Mutating a nanobody against a clostridial thioredoxin-like protein

The target is a thioredoxin-like fold domain-containing protein from Clostridia, possibly just one domain of it: MNIKVLGSGCMKCNKLEELVKEVVGEMGVDAKIEKITDIKEIAKTGILMTPGLVIDNEVKASGKLPSKAEVTQMITSVLAK

The starting nanobody, numbered sequentially rather than by an antibody scheme: QVQLQESGGGLVQAGGSLRLSCAASGTSISIYNAGWYRQAPGKEREFVAAIFSVGVISYADSVKGRFTISRDNAKNTVYLQMNSLKPEDTAVYYCAVARYDDDDDEPLLYWGQGTQVTVSS

Backbone model:
């Protein structure tokens, strides 16, 4: 499972990265977490605002900080494929 | 209140060109990130191109080299120049603008109503 946290220099972006690490650790999921800060790479995902959350190449959130429950559901949904 | 109006769509033969316009009112487009998206019948809306307020530009791989996004701040308008059009470019094209508001927890995101582009073979 590949998780990309998109954005830098924003409070919500930092909170999202911490939240994702917390949820992954609690669930015990084998996930590779990357922080993507290059605006050109962020723009390629098709989002117009940070923070962004991309799981296995699918945009899950853009411009809002999802709740812990929402992140858990997103990860669970990907695992249940 | 921000409003976006797309124009410039229509019917065009394969290999042809169109220029889409997205005229904004109620704000200055210069402070927004702007993008074009498209949706073909029976498909999900997909990213086409973006131009960020800081001038960074990105394209979907399927349109790179054929489409050009630009912005004219004096006319408060975002453009999409579409060259070498193919039947698979047929879709409703939507303009979107977004920015983060420092005084608000909600992102500011606005969409246009869409303009139809039809490319005949």
């Amino acid at each position: 499972m590949n998780i990309k946290v998109l954005g830098s220099g924003c409070m919500k972006c930092n909170k999202l990265e911490e939240l994702v690490k917390e949820v992954v650790g609690e669930m015990g999921v084998d996930a590779k977490i990357e922080k993507i800060t290059d605006i050109k790479e962020i723009a390629k995902t098709g989002i117009l605002m940070t923070p962004g959350l991309v799981i296995d190449n699918e945009v899950k959130a853009s411009g809002k900080l999802p709740s812990k429950a929402e992140v858990t559901q997103m990860i669970t949904s990907v695992l249940a494929k | 209140q921000v409003q976006l109006q797309e124009s410039g769509g229509g019917l065009v033969q394969a290999g042809g060109s169109l220029r889409l316009s997205c005229a904004a009112s109620g704000t200055s487009i210069s402070i927004y990130n702007a993008g074009w998206y498209r949706q073909a019948p029976g498909k999900e809306r997909e990213f086409v191109a973006a131009i960020f307020s800081v001038g960074v530009i990105s394209y979907a791989d399927s349109v790179k080299g054929r489409f050009t996004i630009s912005r004219d701040n004096a006319k408060n308008t975002v453009y999409l120049q579409m060259n070498s059009l193919k039947p698979e470019d047929t879709a409703v094209y939507y303009c979107a603008v977004a920015r983060y508001d420092d005084d608000d927890d909600e992102p500011l995101l606005y969409w246009g109503q869409g303009t139809q582009v039809t490319v005949s073979s």

All structures and binding outcomes here are computational estimates, and none has been measured.

1. How would you describe the impact of N33H, V97F and L108F on binding? Prediction: negative, most likely, compared with the starting design, our parent sequence for now. In the parent, CDR1's Asn33 packs against the target's Leu48 and hydrogen bonds to its backbone, while CDR3's Val97 and Leu108 only graze the target. The candidate has no reliable docking geometry. Histidine may fit poorly in place of the compact amide, but either bulky phenylalanine could also be responsible.

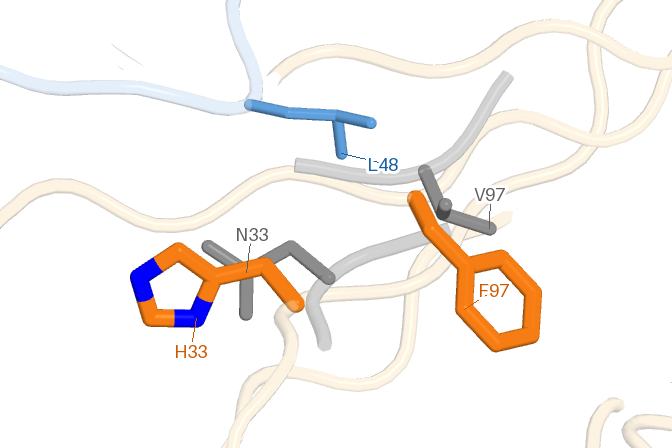
N33H and V97F beside the target's Leu48, with old side chains gray, new ones orange and target residues blue. Throughout, dashed lines are the polar contacts of just the one model drawn; the text follows the consensus of the predictions, so the two can differ.

2. Do I29L, A50L and F52Y leave binding intact? Prediction: yes, and they improve it greatly. In CDR2, Ala50 hardly reaches the target's Leu48, whereas Leu50 rests against Ala43, Gly46 and Leu48. Tyr52 keeps phenylalanine's contacts with the target's Ile39 and Ala43, adds Leu48, and hydrogen bonds to the Ile47 backbone. The binder's Tyr100 also picks up the target's Met49, while position 29 stays out of contact. Fuller hydrophobic packing and a new polar anchor probably share the credit. This candidate becomes the parent sequence.

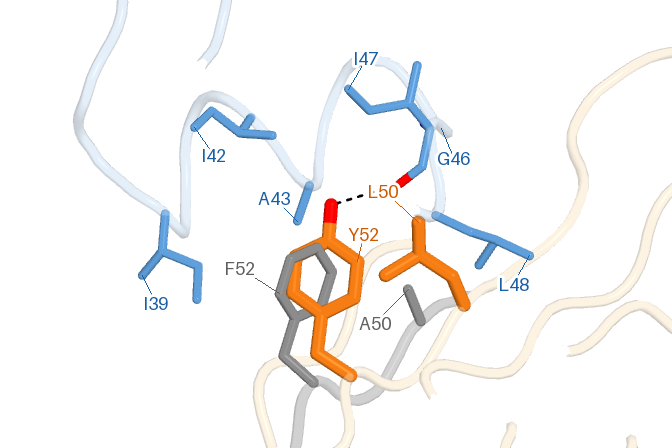
F52Y and A50L with the target's Ile39, Ala43, Gly46, Ile47 and Leu48.

3. Is the combination of Y52F, V56S and Y100L something I'd regret ordering, binding-wise? Prediction: probably; binding gets much worse. Without its hydroxyl, Phe52 still sits on the target's helix but loses the Ile47 hydrogen bond and the Leu48 contact. Ser56 only brushes the target's Ile39 and Lys40, where valine packed. Leu100 contacts the target's Met49 and hydrogen bonds to Thr50, but the binder's Asn33 and Ala98 stop packing on Leu48. A looser hold on both the helix and the following loop may explain the drop.

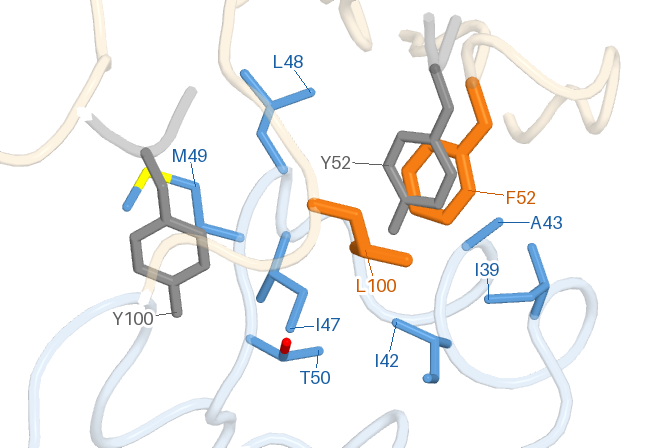
Y52F and Y100L with the target's Ile39, Ala43, Ile47, Leu48, Met49 and Thr50.

4. Are L50F and V54W tolerated without loss of affinity? Prediction: no, a great deal of affinity is lost. No convincing complex emerges. The binder's Leu50 already lies against the target's Ala43, Gly46 and Leu48, so a rigid ring may overfill that space. Tryptophan is also a big addition at position 54, where valine just skims the target's Ile39, and the two effects cannot be separated.

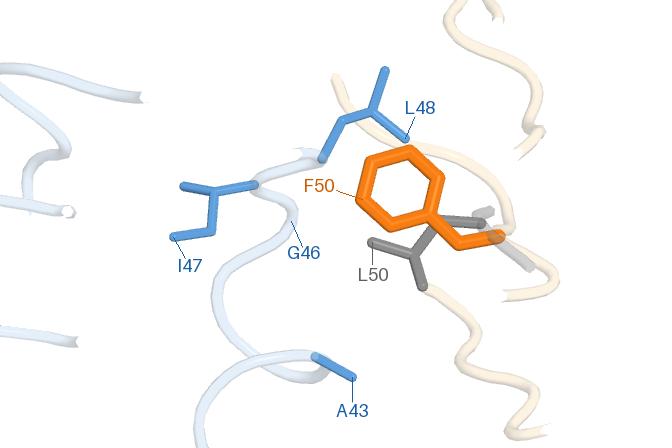
L50F with the target's Ala43, Gly46, Ile47 and Leu48.

5. Are Y52I, Y100W and P107N deleterious to binding of the target? Prediction: yes, severely. Trp100 spreads across the target from Ile39 to Thr50 and hydrogen bonds to the Ile47 and Leu48 backbones, while the binder's Asp101 gains bonds to the target's Ser8 and Thr50. But Ile52 keeps only Ala43 of tyrosine's partners, and Asn107 gives up proline's contacts with the target's Met49, Gly63 and Lys64. Tryptophan seems to take over tyrosine's territory, a reminder that one well-connected residue need not make a better interface.

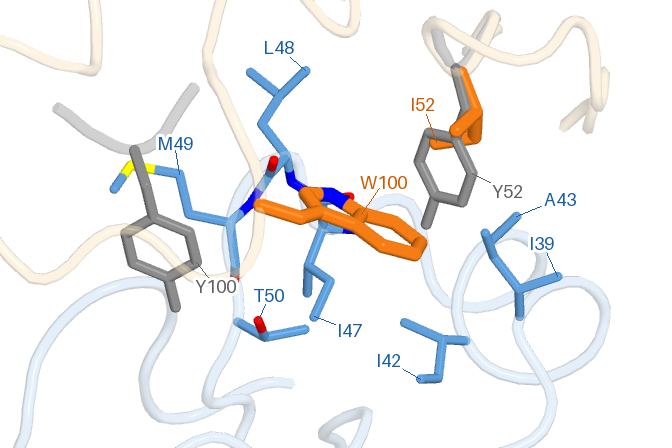
Y100W and Y52I with the target's Ile39, Ala43 and Ile47 to Thr50, the old binder overlaid on the new pose.

6. Do L50A, V54S and L109V favor binding or disfavor it? Prediction: they disfavor it. Back at alanine, position 50 loses its packing against the target's Ala43, Gly46 and Leu48, and the framework's Tyr37 also stops packing on Leu48. The binder's Ser58 gains a hydrogen bond to the target's Lys44 backbone, evidently too little to compensate. Positions 54 and 109 had only marginal contacts, so the space left by leucine is the likeliest cause.

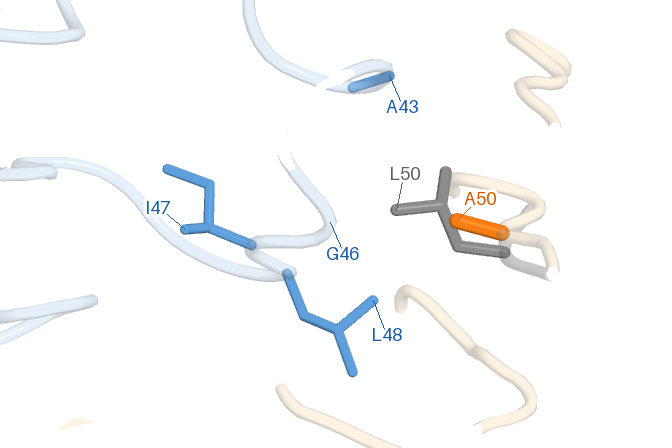
L50A with the target's Ala43, Gly46, Ile47 and Leu48.

7. How would you describe the impact of N33F and Y52L on binding? Prediction: strongly negative, most likely. The candidate finds no dependable placement. In the parent sequence, Asn33 and Tyr52 hydrogen bond to the target's backbone at Leu48 and Ile47, respectively, and neither new side chain can do that. Hydrophobicity alone is probably a poor match for a loop that also offers exposed backbone groups.

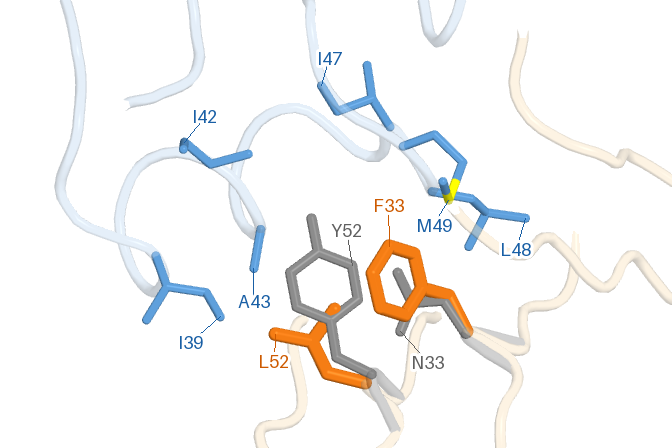
Y52L and N33F with the target's Ile39, Ala43 and Ile47 to Met49, the variant overlaid on the parent's pose.

8. Do L50I and Y52E leave binding intact? Prediction: no, they impair it badly. The modelled complex is too uncertain to read new contacts from. Glutamate replaces an aromatic ring with a charge next to the target's nonpolar Ile39, Ala43 and Leu48, which is likely costly. Isoleucine branches closer to the backbone than leucine and may fit differently, though this pairing cannot show whether it is harmful alone.

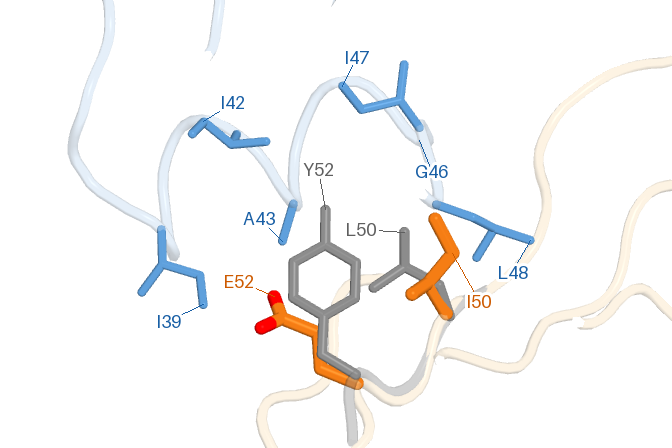
L50I and Y52E with the target's Ile39, Ala43 and Gly46 to Leu48, the variant overlaid on the parent's pose.

9. Is the pair Y100R and P107Y something I'd regret ordering, binding-wise? Prediction: no, it improves binding. In CDR3, Tyr107 keeps proline's contacts with the target's Met49, Gly63 and Lys64 and extends to Ser62 on the strand. Arg100 only grazes Met49, giving up tyrosine's packing there and its bond to the target's Thr50 backbone. The binder's Leu50 and Ala98 also lose some packing. The broad ring at 107 is the more visible gain, although neither mutation is tested alone. This candidate becomes the parent sequence.

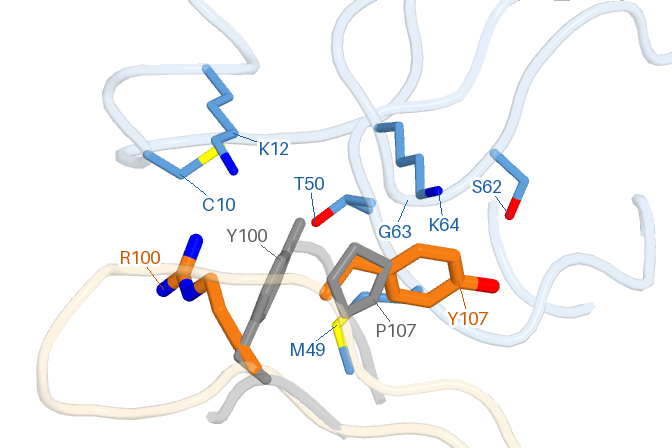
P107Y and Y100R with the target's Lys12, Met49, Thr50 and Ser62 to Lys64.

10. Are G35N and L109M tolerated without loss of affinity? Prediction: no, affinity is lost. Asn35 packs against the target's Leu48, which glycine hardly touched, while position 109 remains marginal. However, the framework's Tyr37 loses both its Leu48 packing and its hydrogen bond to the target's Gly46 backbone, and the binder's Tyr107 lets go of Lys64. The new side chain may crowd Tyr37 out, and a bond gained from the binder's Arg100 to the target's Thr50 does not appear to make up for it.

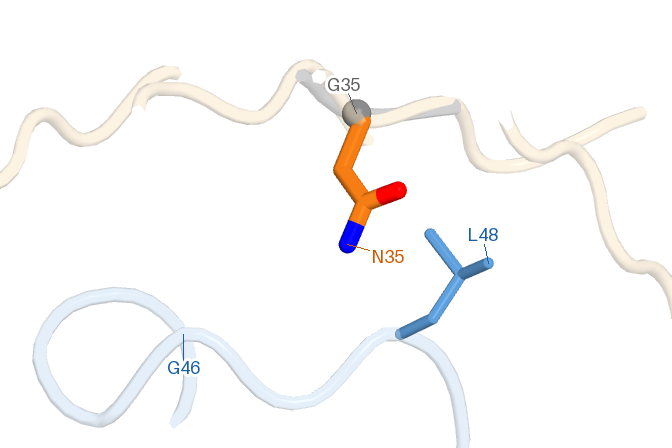
G35N with the target's Gly46 and Leu48.

11. Are S28T and V54N deleterious to binding of the target? Prediction: no, they are about neutral. Position 28 makes no lasting contact either way, and Asn54 skims the target's Ile39 just as valine did. The binder's Val56 loses its contact with the target's Lys40 at little apparent cost. Both mutated sites seem peripheral enough to accept modest changes, and the parent sequence stays as it is.

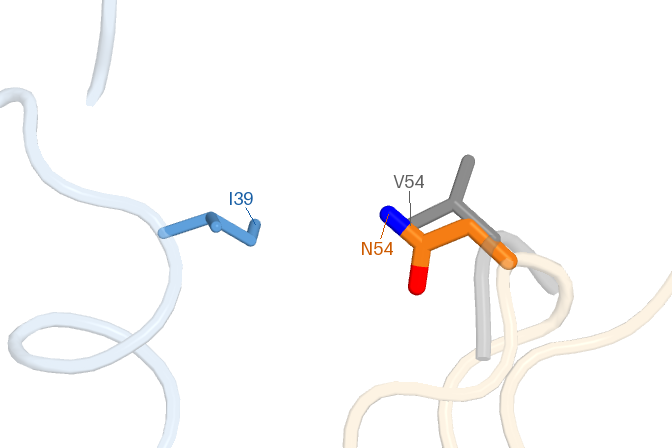
V54N beside the target's Ile39.

12. Do Y52I, R100V and Y107H favor binding or disfavor it? Prediction: they strongly disfavor it. Ile52 holds only the target's Ile39 and cannot make tyrosine's hydrogen bond. His107 loses the whole patch from the target's Met49 to Ser62, Gly63 and Lys64, and Val100 makes only glancing contact. The backbone of the binder's Asp105 also loses its bond to the target's Lys12. Removing both tyrosines probably weakens two separate anchors at once.

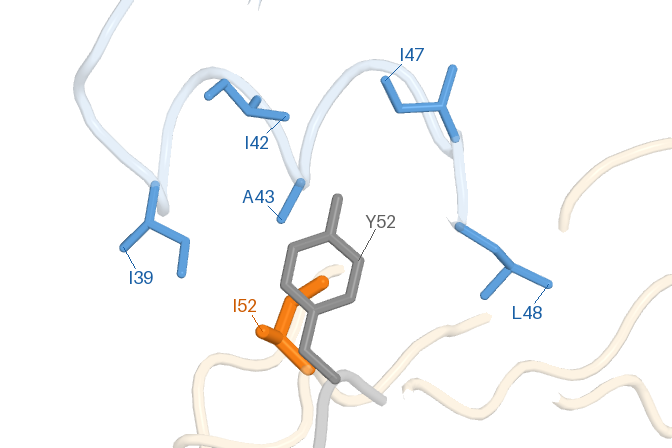
Y52I with the target's Ile39, Ile42, Ala43, Ile47 and Leu48.

13. How would you describe the impact of A96L and E106Y on binding? Prediction: very negative, most likely. The nanobody docks differently. Ala96 and Glu106 lay at the fringes of the target's Leu48 and Lys12; now Leu96 meets Ala43, and Tyr106 lies on Met49 and Thr50. These contacts belong to a different pose, so they cannot simply be added to the old ones. The extra bulk may be incompatible with the parent's arrangement.

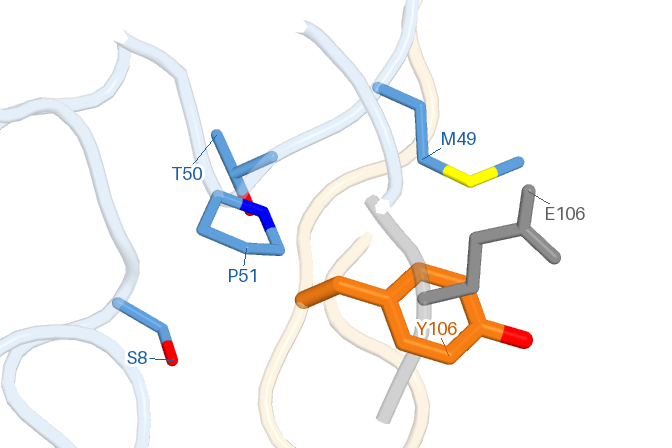
E106Y with the target's Ser8, Met49, Thr50 and Pro51, the old binder overlaid on the new pose.

14. Do V56N, S58D and R99M leave binding intact? Prediction: no, they impair it severely. No trustworthy binding mode is found. In the parent sequence, Val56 packs on the target's Ile39 and Lys40, Ser58 touches Ala43 and bonds to its backbone, and Arg99 barely reaches Met49. Asparagine may be too polar for valine's role, and aspartate may be repelled by the carbonyl oxygens at the end of the target's helix, but both ideas are tentative.

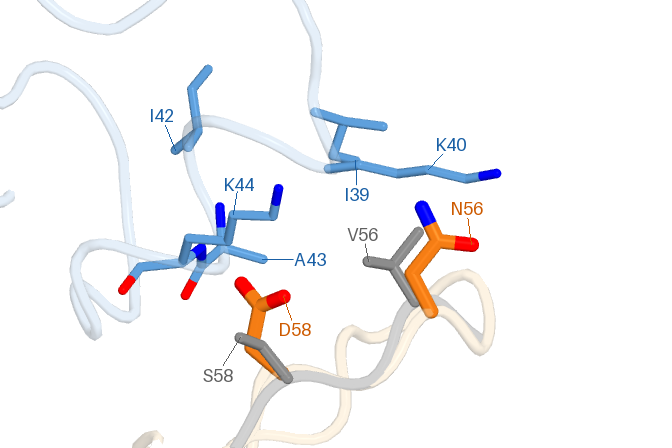
S58D and V56N with the target's Ile39, Lys40, Ala43 and Lys44, the variant overlaid on the parent's pose.

15. Is the combination of S30R, S58A and D102E something I'd regret ordering, binding-wise? Prediction: no, it improves binding. Ala58 gives up serine's hydrogen bond to the target's Ala43 but still packs against it, and the binder's Leu50 regains its contact with the target's Leu48. Positions 30 and 102 have no steady contact before or after. A small nonpolar group may let CDR2 settle more closely, though the contacts do not fully explain the gain. This candidate becomes the parent sequence.

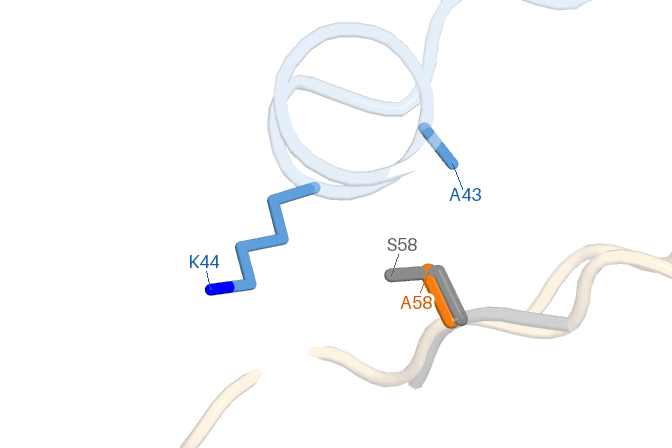
S58A with the target's Ala43 and Lys44.

16. Are L50R, R99E and L109I tolerated without loss of affinity? Prediction: no, affinity falls sharply. The candidate yields no credible pose. Arginine puts a long, charged side chain where leucine nestled against the target's Ala43, Gly46 and Leu48, which is the obvious suspect. Positions 99 and 109 only brushed the target, although reversing the charge at 99 could also disturb CDR3.

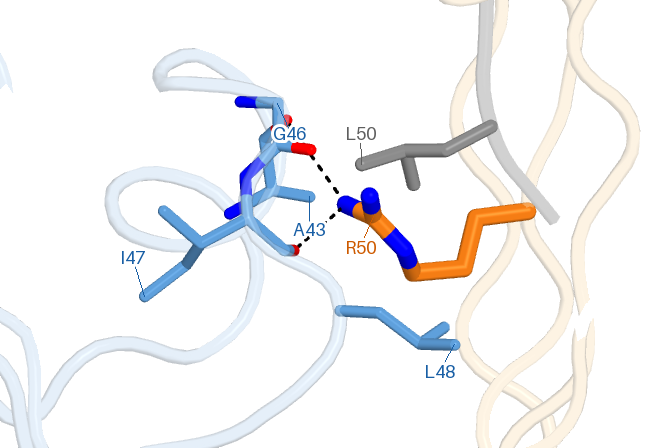
L50R with the target's Ala43, Gly46, Ile47 and Leu48.

The best design is candidate 15, which carries I29L, S30R, A50L, F52Y, S58A, Y100R, D102E and P107Y. It has a confidently modelled interface and is predicted to bind far better than the starting nanobody.

Its sequence is: QVQLQESGGGLVQAGGSLRLSCAASGTSLRIYNAGWYRQAPGKEREFVALIYSVGVIAYADSVKGRFTISRDNAKNTVYLQMNSLKPEDTAVYYCAVARRDEDDDEYLLYWGQGTQVTVSS

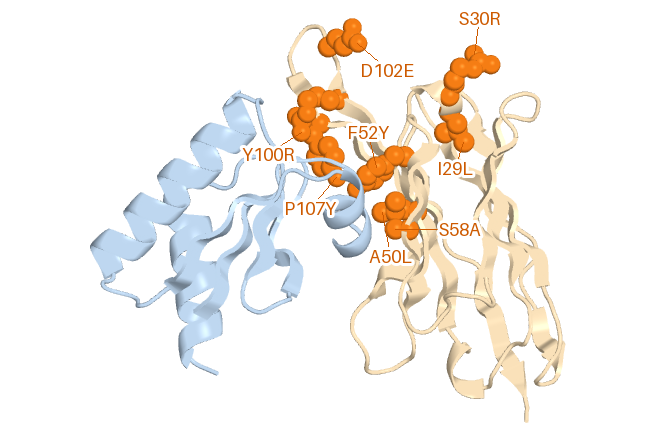
The final complex, with the target pale blue, the binder pale orange and side chains that differ from the start as orange spheres.

So what does this target want? The predictions favor a binder that surrounds the target's Leu48 while hydrogen bonding to the neighboring backbone. The binder's Asn33, Tyr37 and Tyr52 each do both, bonding to Leu48, Gly46 and Ile47, respectively. Medium-sized, hydrophobic Leu50 fills in beside them, supported by the binder's Phe47 and Ala98. Against the target's helix, compact nonpolar side chains are favored: Val56 on Ile39 and Lys40, and Ala58 on Ala43.

In CDR3, the predictions favor a broad ring at 107, where tyrosine covers the target's Met49 and Ser62 to Lys64. In the final model, the binder's Asp105 forms a salt bridge with the target's Lys12. The binder's Arg100 bonds to the backbones of the target's Thr50 and Gly63, though its positive charge sits close to Lys12.

The predictions argue against replacing Asn33 or Tyr52, shrinking, enlarging or charging Leu50, making Val56 polar, and adding bulk at binder positions 35 or 96. Because the mutations always come in groups, these preferences are inferences rather than isolated effects.